Researcher: The site we're discussing is a helical surface crowded with charge. Acidic and basic side chains sit close together, with small greasy patches between them, so a binder has to pair each charge with its opposite and still find something to pack against. The target is a DinB-like domain-containing protein from an Acidobacteriota bacterium, and the binder is a nanobody. Numbering runs sequentially along each chain, not by an antibody scheme.

Target sequence: MRTTELLLDELNRVFGGNAWHGPALRNLLDGVSEKQSVARPLPNAHSILELVVHVGTWMDVVARRLAGNVVDSTTVPDWSDVTKRSWRGVIEELERAQSRLCDAVARMSTDDLQSPVPGKQLTKHEEILGVLNHTVYHSGQISLLKKS
Starting nanobody: QVQLVESGGGSVQAGGSLRLSCAASGNTRLIYTMGWFRQAPGKEREGVAALDRNGDGTYYADSVKGRFTVSLDNAKNTVYLQMNSLKPEDTALYYCAAHHVYLFSGKFREELIKYWGQGTQVTVSA

Backbone model:
């Protein structure tokens, strides 16, 4: 199995099911109501809705960088205002972001993985691992908030 | 570099059954969801049924629940659509479809599809 195929498989597991670490993001988000998504049970922490928007934002950034675009982190809306966002709409955007990221990885050759991300010193391989870890990191936060 | 080839279409009277097949070839490791869309004359193409290749996610359109069953033979890289209790409203061109992600939102969305078959006609007469 090629390294790009292993990365694609791990991205799908973390997002859609059969993840090594525990529940995939899809499983965690299943059953979250719109009311629950906007709640702030920890006043100094983000809501589930904010976390999902944040995760999707960085999936899209990485997908664009893998496709050859320079995306400066300082231009990225890291924590967007979600007061006008619907839960269902955000879920659909997250699905689209994950699809774009997986499409970008599916098109890569193994040699492409060693190339730097445009405008950065990190390799594409490191960037993919970064967004994978970022998704799992915030999935852990979502899991705890879901229990509150 | 994935190719999808459908078979099994045809004509049947209302109440009858048909089984569609779709064989995938090429780099099938890139496929995580396979399923079926359909398009009746003058209508938008709609998702019918789909499943994740490792079995956890499934999708059925409300209009086909209880009548259609999607299944997968991973050894043959082939998805099937068993269509029972067919109605004239099921008349359409049926397309095999696949994409690079597991099902997520509870829907099989046309905008995510990366590979399409050529389509196979199903005609259900009253």
């Amino acid at each position: 199995m090629r390294t790009t195929e292993l990365l694609l498989d791990e991205l799908n597991r973390v997002f859609g099911g059969n993840a090594w670490h525990g529940p995939a993001l899809r499983n965690l988000l299943d059953g979250v109501s719109e009311k629950q998504s906007v709640a702030r049970p920890l006043p100094n922490a983000h809501s589930i809705l904010e976390l999902v928007v944040h995760v999707g934002t960085w999936m899209d950034v990485v997908a664009r960088r893998l496709a050859g675009n320079v995306v400066d982190s300082t231009t990225v809306p890291d924590w967007s205002d979600v007061t006008k966002r619907s839960w269902r709409g955000v879920i659909e955007e997250l699905e689209r972001a994950q699809s774009r990221l997986c499409d970008a990885v599916a098109r890569m050759s193994t040699d492409d993985l060693q190339s730097p991300v445009p405008g950065k010193q990190l390799t594409k391989h490191e960037e993919i691992l970064g967004v994978l870890n970022h998704t799992v990191y915030h999935s852990g936060q979502i899991s705890l908030l879901k229990k509150s | 570099q994935v190719q999808l080839v459908e078979s099994g279409g045809g004509s049947v009277q209302a109440g009858g059954s048909l089984r569609l097949s779709c064989a995938a070839s090429g780099n099938t490791r890139l496929i995580y969801t396979m399923g079926w869309f359909r398009q009746a004359p003058g209508k938008e193409r709609e998702g019918v049924a789909a499943l994740d290749r490792n079995g956890d996610g499934t999708y059925y359109a409300d209009s086909v629940k209880g009548r259609f069953t999607v299944s997968l033979d991973n050894a043959k890289n082939t998805v099937y659509l068993q269509m029972n209790s067919l109605k004239p409203e099921d008349t359409a061109l049926y397309y095999c479809a696949a994409h690079h992600v597991y099902l997520f939102s509870g829907k099989f969305r046309e905008e995510l599809i990366k590979y399409w078959g050529q389509g196979t006609q199903v005609t259900v007469s009253a």

Modeller: One caution first: the structures and the outcomes are all computed, with binding judged by a model's scoring of the interface, and nothing here is measured. Each change is made on the running best, which at first is the starting design.

Researcher: Begin with CDR3. What consequence does H100K have for the binding of the nanobody to the target?

Modeller: Binding is predicted to become much weaker, so the starting design stays the running best. His100 of the binder makes a backbone hydrogen bond to the target's Asn12, and its side chain hydrogen-bonds to Asp103 and packs against Asp103 and Ala106. With lysine, the model no longer settles on a reliable placement, so there are no new contacts to read. Lysine's charge should suit Asp103, so charge alone doesn't explain the loss. Perhaps a long, flexible chain can't replace the compact ring.

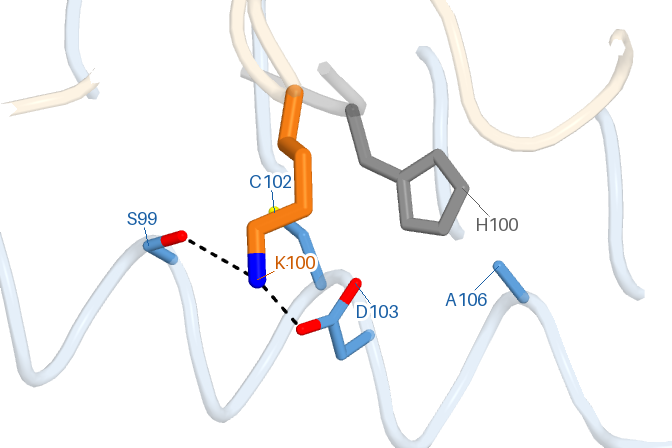
H100K in close-up, with the old side chain gray, the new one orange, and the target's Ser99, Cys102, Asp103 and Ala106 blue. Here and below, any dashes link polar atoms that lie close in one sampled model; the text goes by what most predictions agree on, which may be fewer bonds.

Researcher: Next door, take V101T. Which better describes this variant: a stronger binder than the running best, or a weaker one?

Modeller: A stronger binder, by a large predicted margin, and it becomes the running best. Val101 packs against the target's Gln98, Ser99 and Cys102, and Thr101 keeps all three contacts. The two side chains are nearly the same size, so the packing survives. The likely difference is the hydroxyl, which may be more at ease beside polar Gln98 and Ser99. That is an inference, since the contacts themselves don't show a gain.

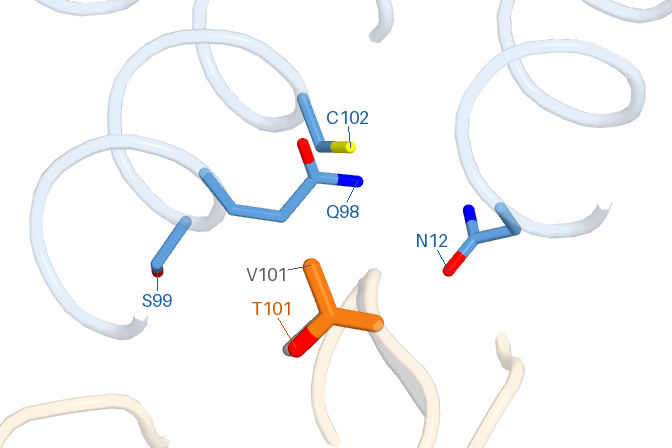
V101T in close-up, with the target's Asn12, Gln98, Ser99 and Cys102.

Researcher: Further along CDR3 is R109D. Is it a gain or a loss for binding, in your view?

Modeller: Seemingly a loss, and a large one in the predictions; the running best keeps Arg109. That arginine packs on the target's Glu92 and forms salt bridges with Glu92 and Glu95. Aspartate reverses the charge, which would set acid against acid. The model finds no dependable placement for the variant, and repulsion is the plausible reason.

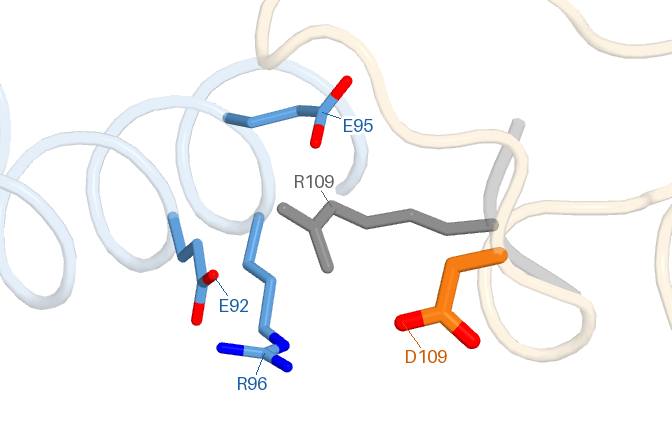
R109D in close-up, with the target's Glu92, Glu95 and Arg96.

Researcher: Now three changes together, one in each CDR: N27Q/D52R/S105D. Does the combination do anything to binding at all?

Modeller: Yes, it is predicted to weaken it severely, and the running best is unchanged. Beforehand, Asn27 hydrogen-bonds to the target's Glu5, Asp52 forms a salt bridge with Arg26, and Ser105 hydrogen-bonds to Glu95. Afterwards no trustworthy pose remains. D52R would put like charge near Arg26, and S105D would do the same near Glu95, so clashing charge is a reasonable suspicion. The round can't say which change does the harm.

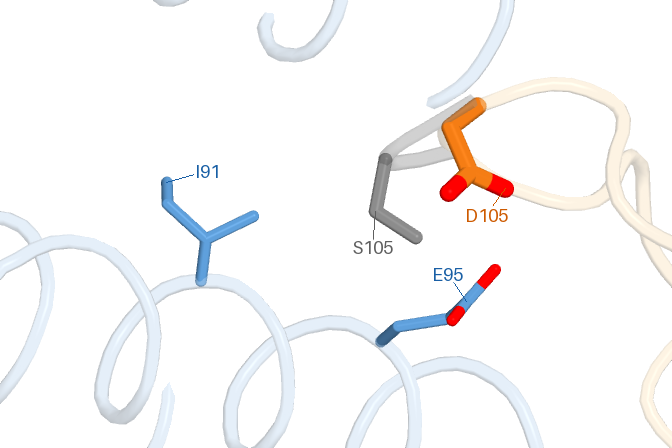
S105D, one of the three changes, in close-up with the target's Ile91 and Glu95.

Researcher: How does L112F, late in CDR3, look for binding?

Modeller: Unremarkable: predicted binding is about the same, and Leu112 stays in the running best. Leucine packs on the target's Glu95. Phenylalanine also reaches Arg96 and Ser99, yet the extra contact brings no clear benefit. The likely reading is that this spot accepts a larger greasy side chain without rewarding it.

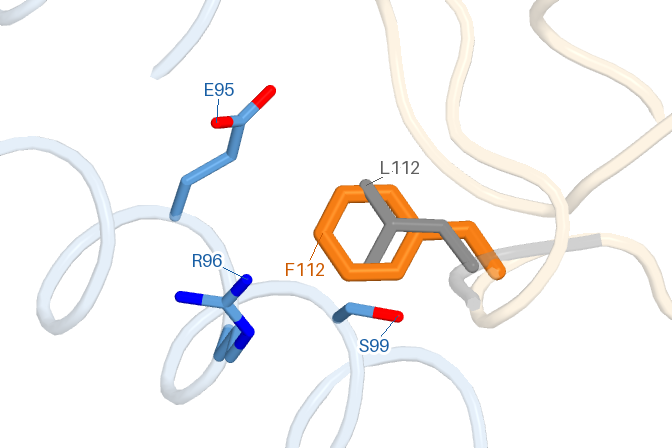
L112F in close-up, with the target's Glu95, Arg96 and Ser99.

Researcher: Another triple, R29W/R109G/E111W, spans CDR1 and CDR3. Does it leave binding intact?

Modeller: No, the predictions have it impairing binding badly, so the running best stands. Trp29 packs on the target's Arg2 and Glu5, where Arg29 packed on Met1. Gly109 has no lasting contact, so the salt bridges to Glu92 and Glu95 go. Trp111 still packs on Arg96 but can't form the salt bridge Glu111 made with it. Lost charge pairing probably outweighs the added aromatic surface, though the three effects can't be separated.

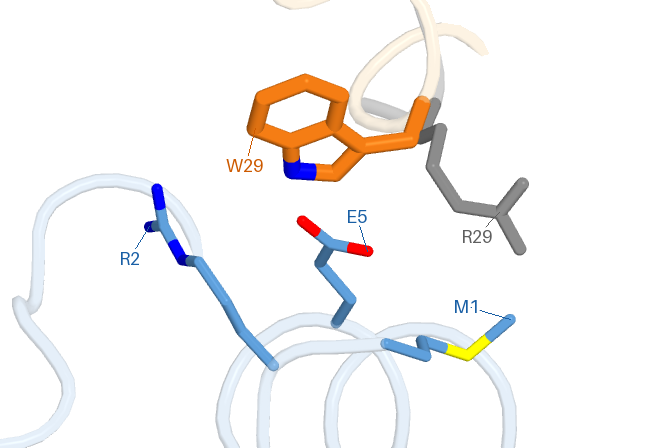
R29W, one of the three changes, in close-up with the target's Met1, Arg2 and Glu5.

Researcher: Then Y32L/D56G/T101Q, with one change per CDR. What consequence does that have for binding?

Modeller: Binding is predicted to become far weaker, and the running best is kept. Tyr32 packs on the target's Leu8, Asp9 and Asn12, and its side chain hydrogen-bonds to Asp9. Thr101 packs on Gln98, Ser99 and Cys102, while Asp56 only grazes Asn18 and Arg26. The variant has no reliable pose. Leucine can't make tyrosine's hydrogen bonds, and glutamine is bulkier than threonine; either could contribute, but neither is isolated.

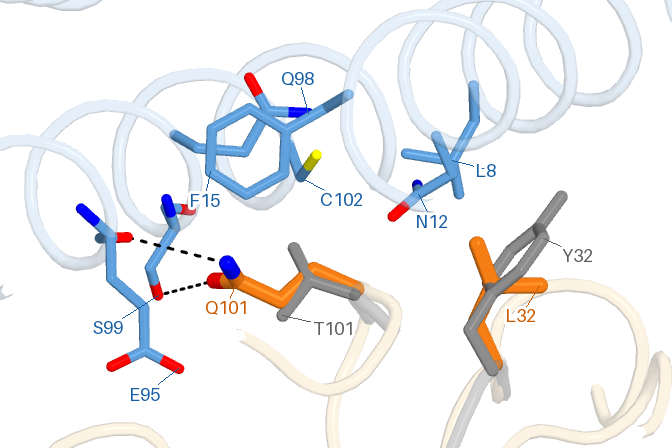
Y32L and T101Q in close-up, with the target's Leu8, Asn12, Phe15, Glu95, Gln98, Ser99 and Cys102.

Researcher: H99K is a single change in CDR3. Which better describes it: a stronger binder than the running best, or a weaker one?

Modeller: A stronger one, as predicted, and Lys99 is carried forward. His99 has no lasting contact with the target, and Lys99 comes only marginally close to Glu95. Still, a positive charge in the neighbourhood of that acid should be favourable, which is the simplest inference. The direct contact is too slight to explain the gain firmly.

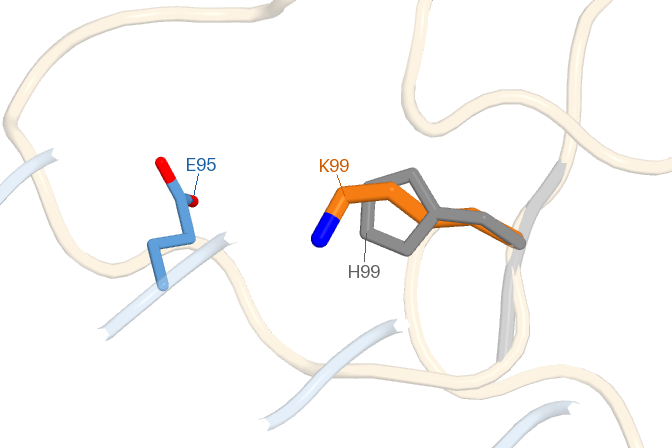
H99K in close-up, with the target's Glu95.

Researcher: Back to position 112, with L112Y. Would you call it a gain or a loss?

Modeller: Seemingly a loss: predicted binding is worse, and leucine stays. Tyr112 packs on the target's Glu95 and Arg96, as Leu112 does, and adds Ser99. Elsewhere, Arg109 stops packing on Glu92 and Thr101 loses Ser99. Tyrosine's hydroxyl finds no hydrogen bond here, so it may be a polar burden that phenylalanine didn't carry, though that earlier variant was judged without Lys99.

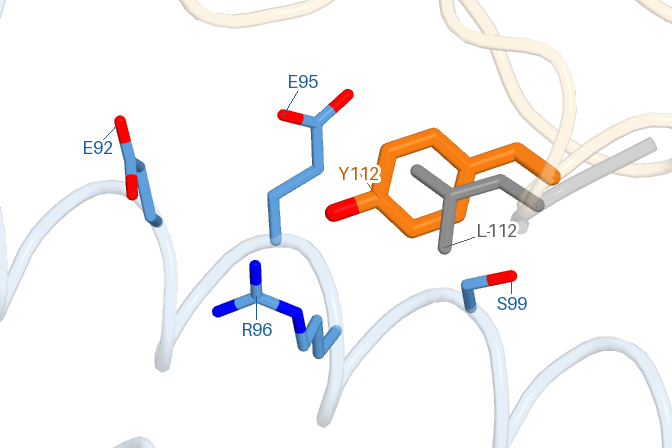
L112Y in close-up, with the target's Glu92, Glu95, Arg96 and Ser99.

Researcher: Consider Y32M/G57R/K114Y, again one change per CDR. Does it do anything to binding at all?

Modeller: Yes, it is predicted to strengthen it, and all three changes enter the running best. Met32 still packs on the target's Leu8 and Asn12 but gives up the hydrogen bond to Asp9. Arg57, where glycine made only slight contact, hydrogen-bonds to the backbone of Gly16 and packs on Arg26 despite the like charge. Tyr114 trades lysine's salt bridge with Asp103 for packing on Asp103 and Arg107. The new packing and hydrogen bond may outweigh the lost polar pairings, but no single change can claim the credit.

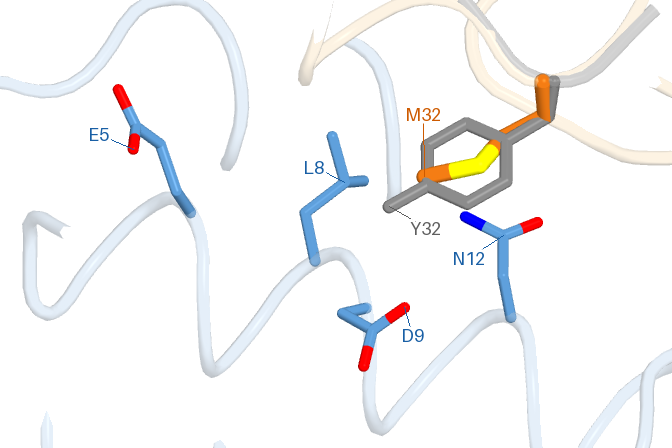
Y32M, one of the three changes, in close-up with the target's Glu5, Leu8, Asp9 and Asn12.

Researcher: How does Y102W, in the middle of CDR3, look for binding?

Modeller: Poor: binding is expected to deteriorate sharply, and Tyr102 remains. Tyrosine makes a backbone hydrogen bond to the target's Asn12 and packs on Asn12 and Gly17. Tryptophan packs on Gly16 instead, and its side chain hydrogen-bonds to the backbone of Asn12. Arg57 also loses its hydrogen bond to Gly16. The larger ring system probably doesn't fit the space tyrosine occupies.

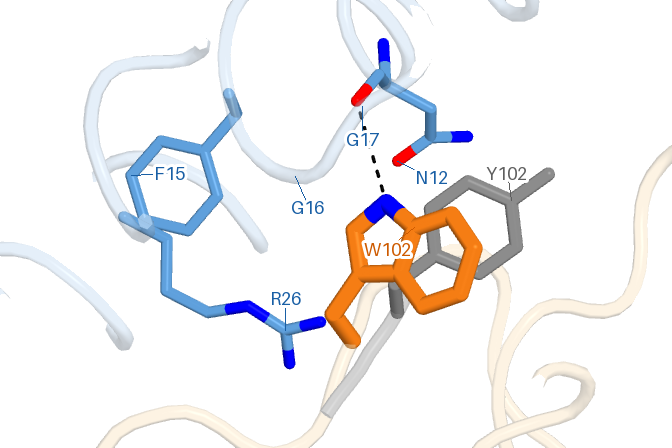
Y102W in close-up, with the target's Asn12, Phe15, Gly16, Gly17 and Arg26.

Researcher: T101V puts the original valine back, now beside the later changes. Does it leave binding intact?

Modeller: Yes, essentially untouched in the predictions, and the running best keeps threonine. Thr101 now packs only on the target's Cys102, and Val101 packs on Ser99 and Cys102. With threonine no longer against Gln98 or Ser99, its polarity may simply matter less. The large advantage it showed earlier evidently depends on the rest of the design.

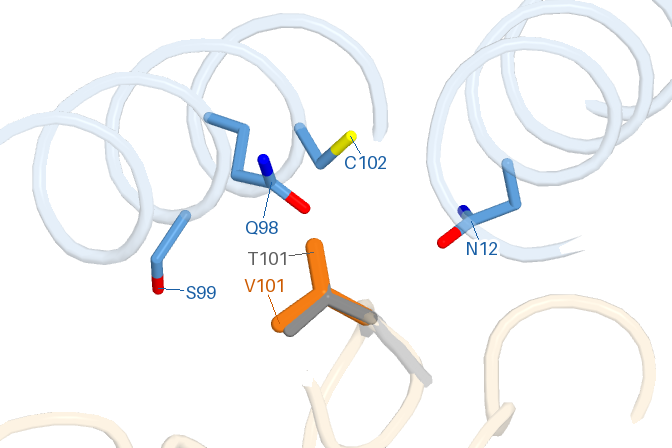
T101V in close-up, with the target's Asn12, Gln98, Ser99 and Cys102.

Researcher: In CDR1, what consequence does L30N have for binding?

Modeller: Binding is predicted to become weaker, so Leu30 stays. Leucine packs on the target's Leu8 and Ala106; asparagine keeps Leu8 but loses Ala106. A polar side chain is a poor match for two greasy neighbours, which is the likely cause.

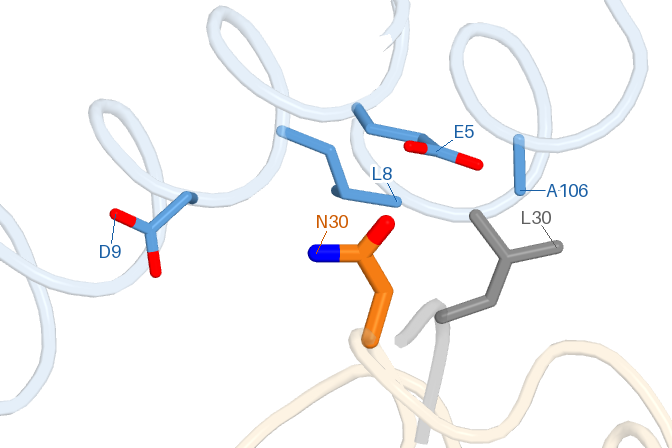
L30N in close-up, with the target's Glu5, Leu8, Asp9 and Ala106.

Researcher: H100K comes up again, this time on the improved background. Is it stronger or weaker than the running best?

Modeller: Weaker, and again by a large predicted margin; His100 is kept. It now packs on the target's Cys102 as well as Asp103 and Ala106, with the same hydrogen bonds to Asn12 and Asp103. Lysine once more leaves no dependable pose. The surrounding changes don't rescue it, which fits the idea that the compact ring matters here.

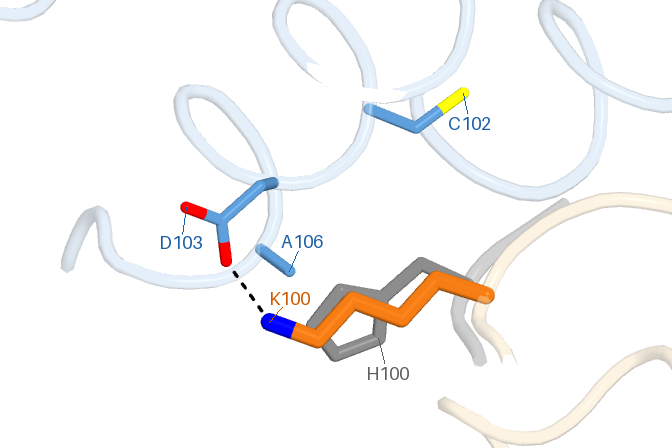
H100K on the later background, in close-up with the target's Cys102, Asp103 and Ala106.

Researcher: And E111Y/L112M/Y114R, all near the end of CDR3: a gain or a loss?

Modeller: Seemingly a loss, predicted to be large, and the running best is unchanged. Tyr111 packs on the target's Arg96 but lacks Glu111's salt bridge. Met112 holds Glu95 and drops Arg96. Arg114 loses the packing on Asp103 and Arg107 and places like charge near Arg107. Poorer charge pairing is the likely theme, with the shares unknown.

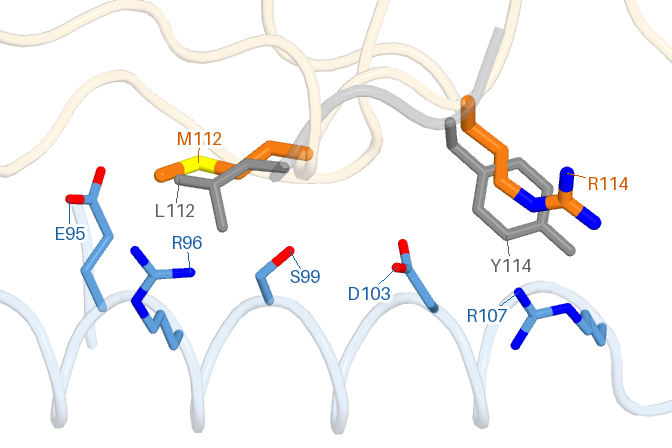
L112M and Y114R in close-up, with the target's Glu95, Arg96, Ser99, Asp103 and Arg107.

Researcher: Does R109K do anything to binding at all?

Modeller: Not really; it is predicted to be neutral, and arginine stays. Lys109 keeps the salt bridge with the target's Glu95 but loses the packing and salt bridge with Glu92. Beside the collapse with aspartate, this suggests that positive charge is the main requirement.

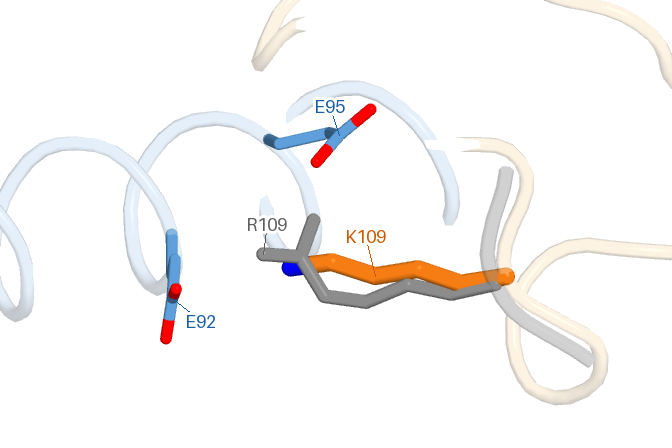
R109K in close-up, with the target's Glu92 and Glu95.

Researcher: Returning to position 102, how does Y102N look?

Modeller: Poor: predicted binding falls steeply, and Tyr102 is retained. Asn102 keeps the backbone hydrogen bond to the target's Asn12 and still packs on Asn12, with Gly16 in place of Gly17. What has gone is the aromatic ring, so the backbone bond alone seems insufficient.

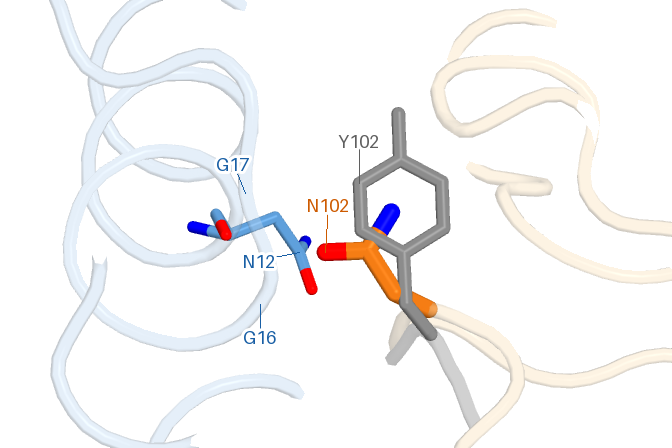
Y102N in close-up, with the target's Asn12, Gly16 and Gly17.

Researcher: So which design stands as the overall best?

Modeller: The one carrying Y32M/G57R/H99K/V101T/K114Y relative to the start. It is predicted to bind far better than the starting design, with a confidently modelled interface.

Final nanobody: QVQLVESGGGSVQAGGSLRLSCAASGNTRLIMTMGWFRQAPGKEREGVAALDRNGDRTYYADSVKGRFTVSLDNAKNTVYLQMNSLKPEDTALYYCAAKHTYLFSGKFREELIYYWGQGTQVTVSA

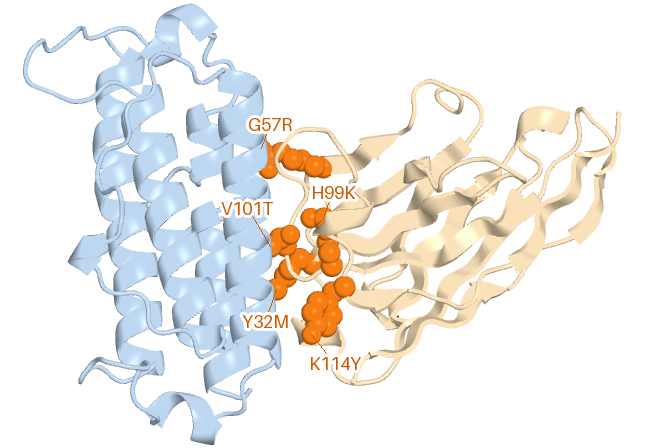
The whole final complex, with the target pale blue, the binder pale orange, and the side chains that differ from the start shown as orange spheres.

Researcher: What, then, does this target want from a binder?

Modeller: The predictions favor a CDR3 that carries most of the interface. Position 100 wants histidine, against Asp103 and Ala106; lysine fails in both backgrounds. Position 102 wants tyrosine beside Asn12 and the neighbouring glycines, since both a larger ring and a small polar side chain cost heavily. Position 109 needs positive charge facing Glu92 and Glu95: arginine or lysine serves, aspartate doesn't.

Position 101 suits a small side chain, with threonine far ahead of valine at first and level with it later. Position 112 prefers a greasy one, leucine or phenylalanine over tyrosine. Lysine at 99 helps, probably through the nearby acid. In CDR1, leucine at 30 suits Leu8 and Ala106 better than asparagine does.

Other lessons are less certain. Met32, Arg57 and Tyr114 are favored as a set, with their separate worth unknown. Glu111 pairs with Arg96, and both combinations that replace it do badly, but neither isolates it. The same doubt covers Asn27, Asp52 and Ser105, which were changed only together. The broad advice is to match charge with opposite charge, keep greasy side chains on greasy patches, and avoid assuming that a bigger side chain or an extra contact means better binding.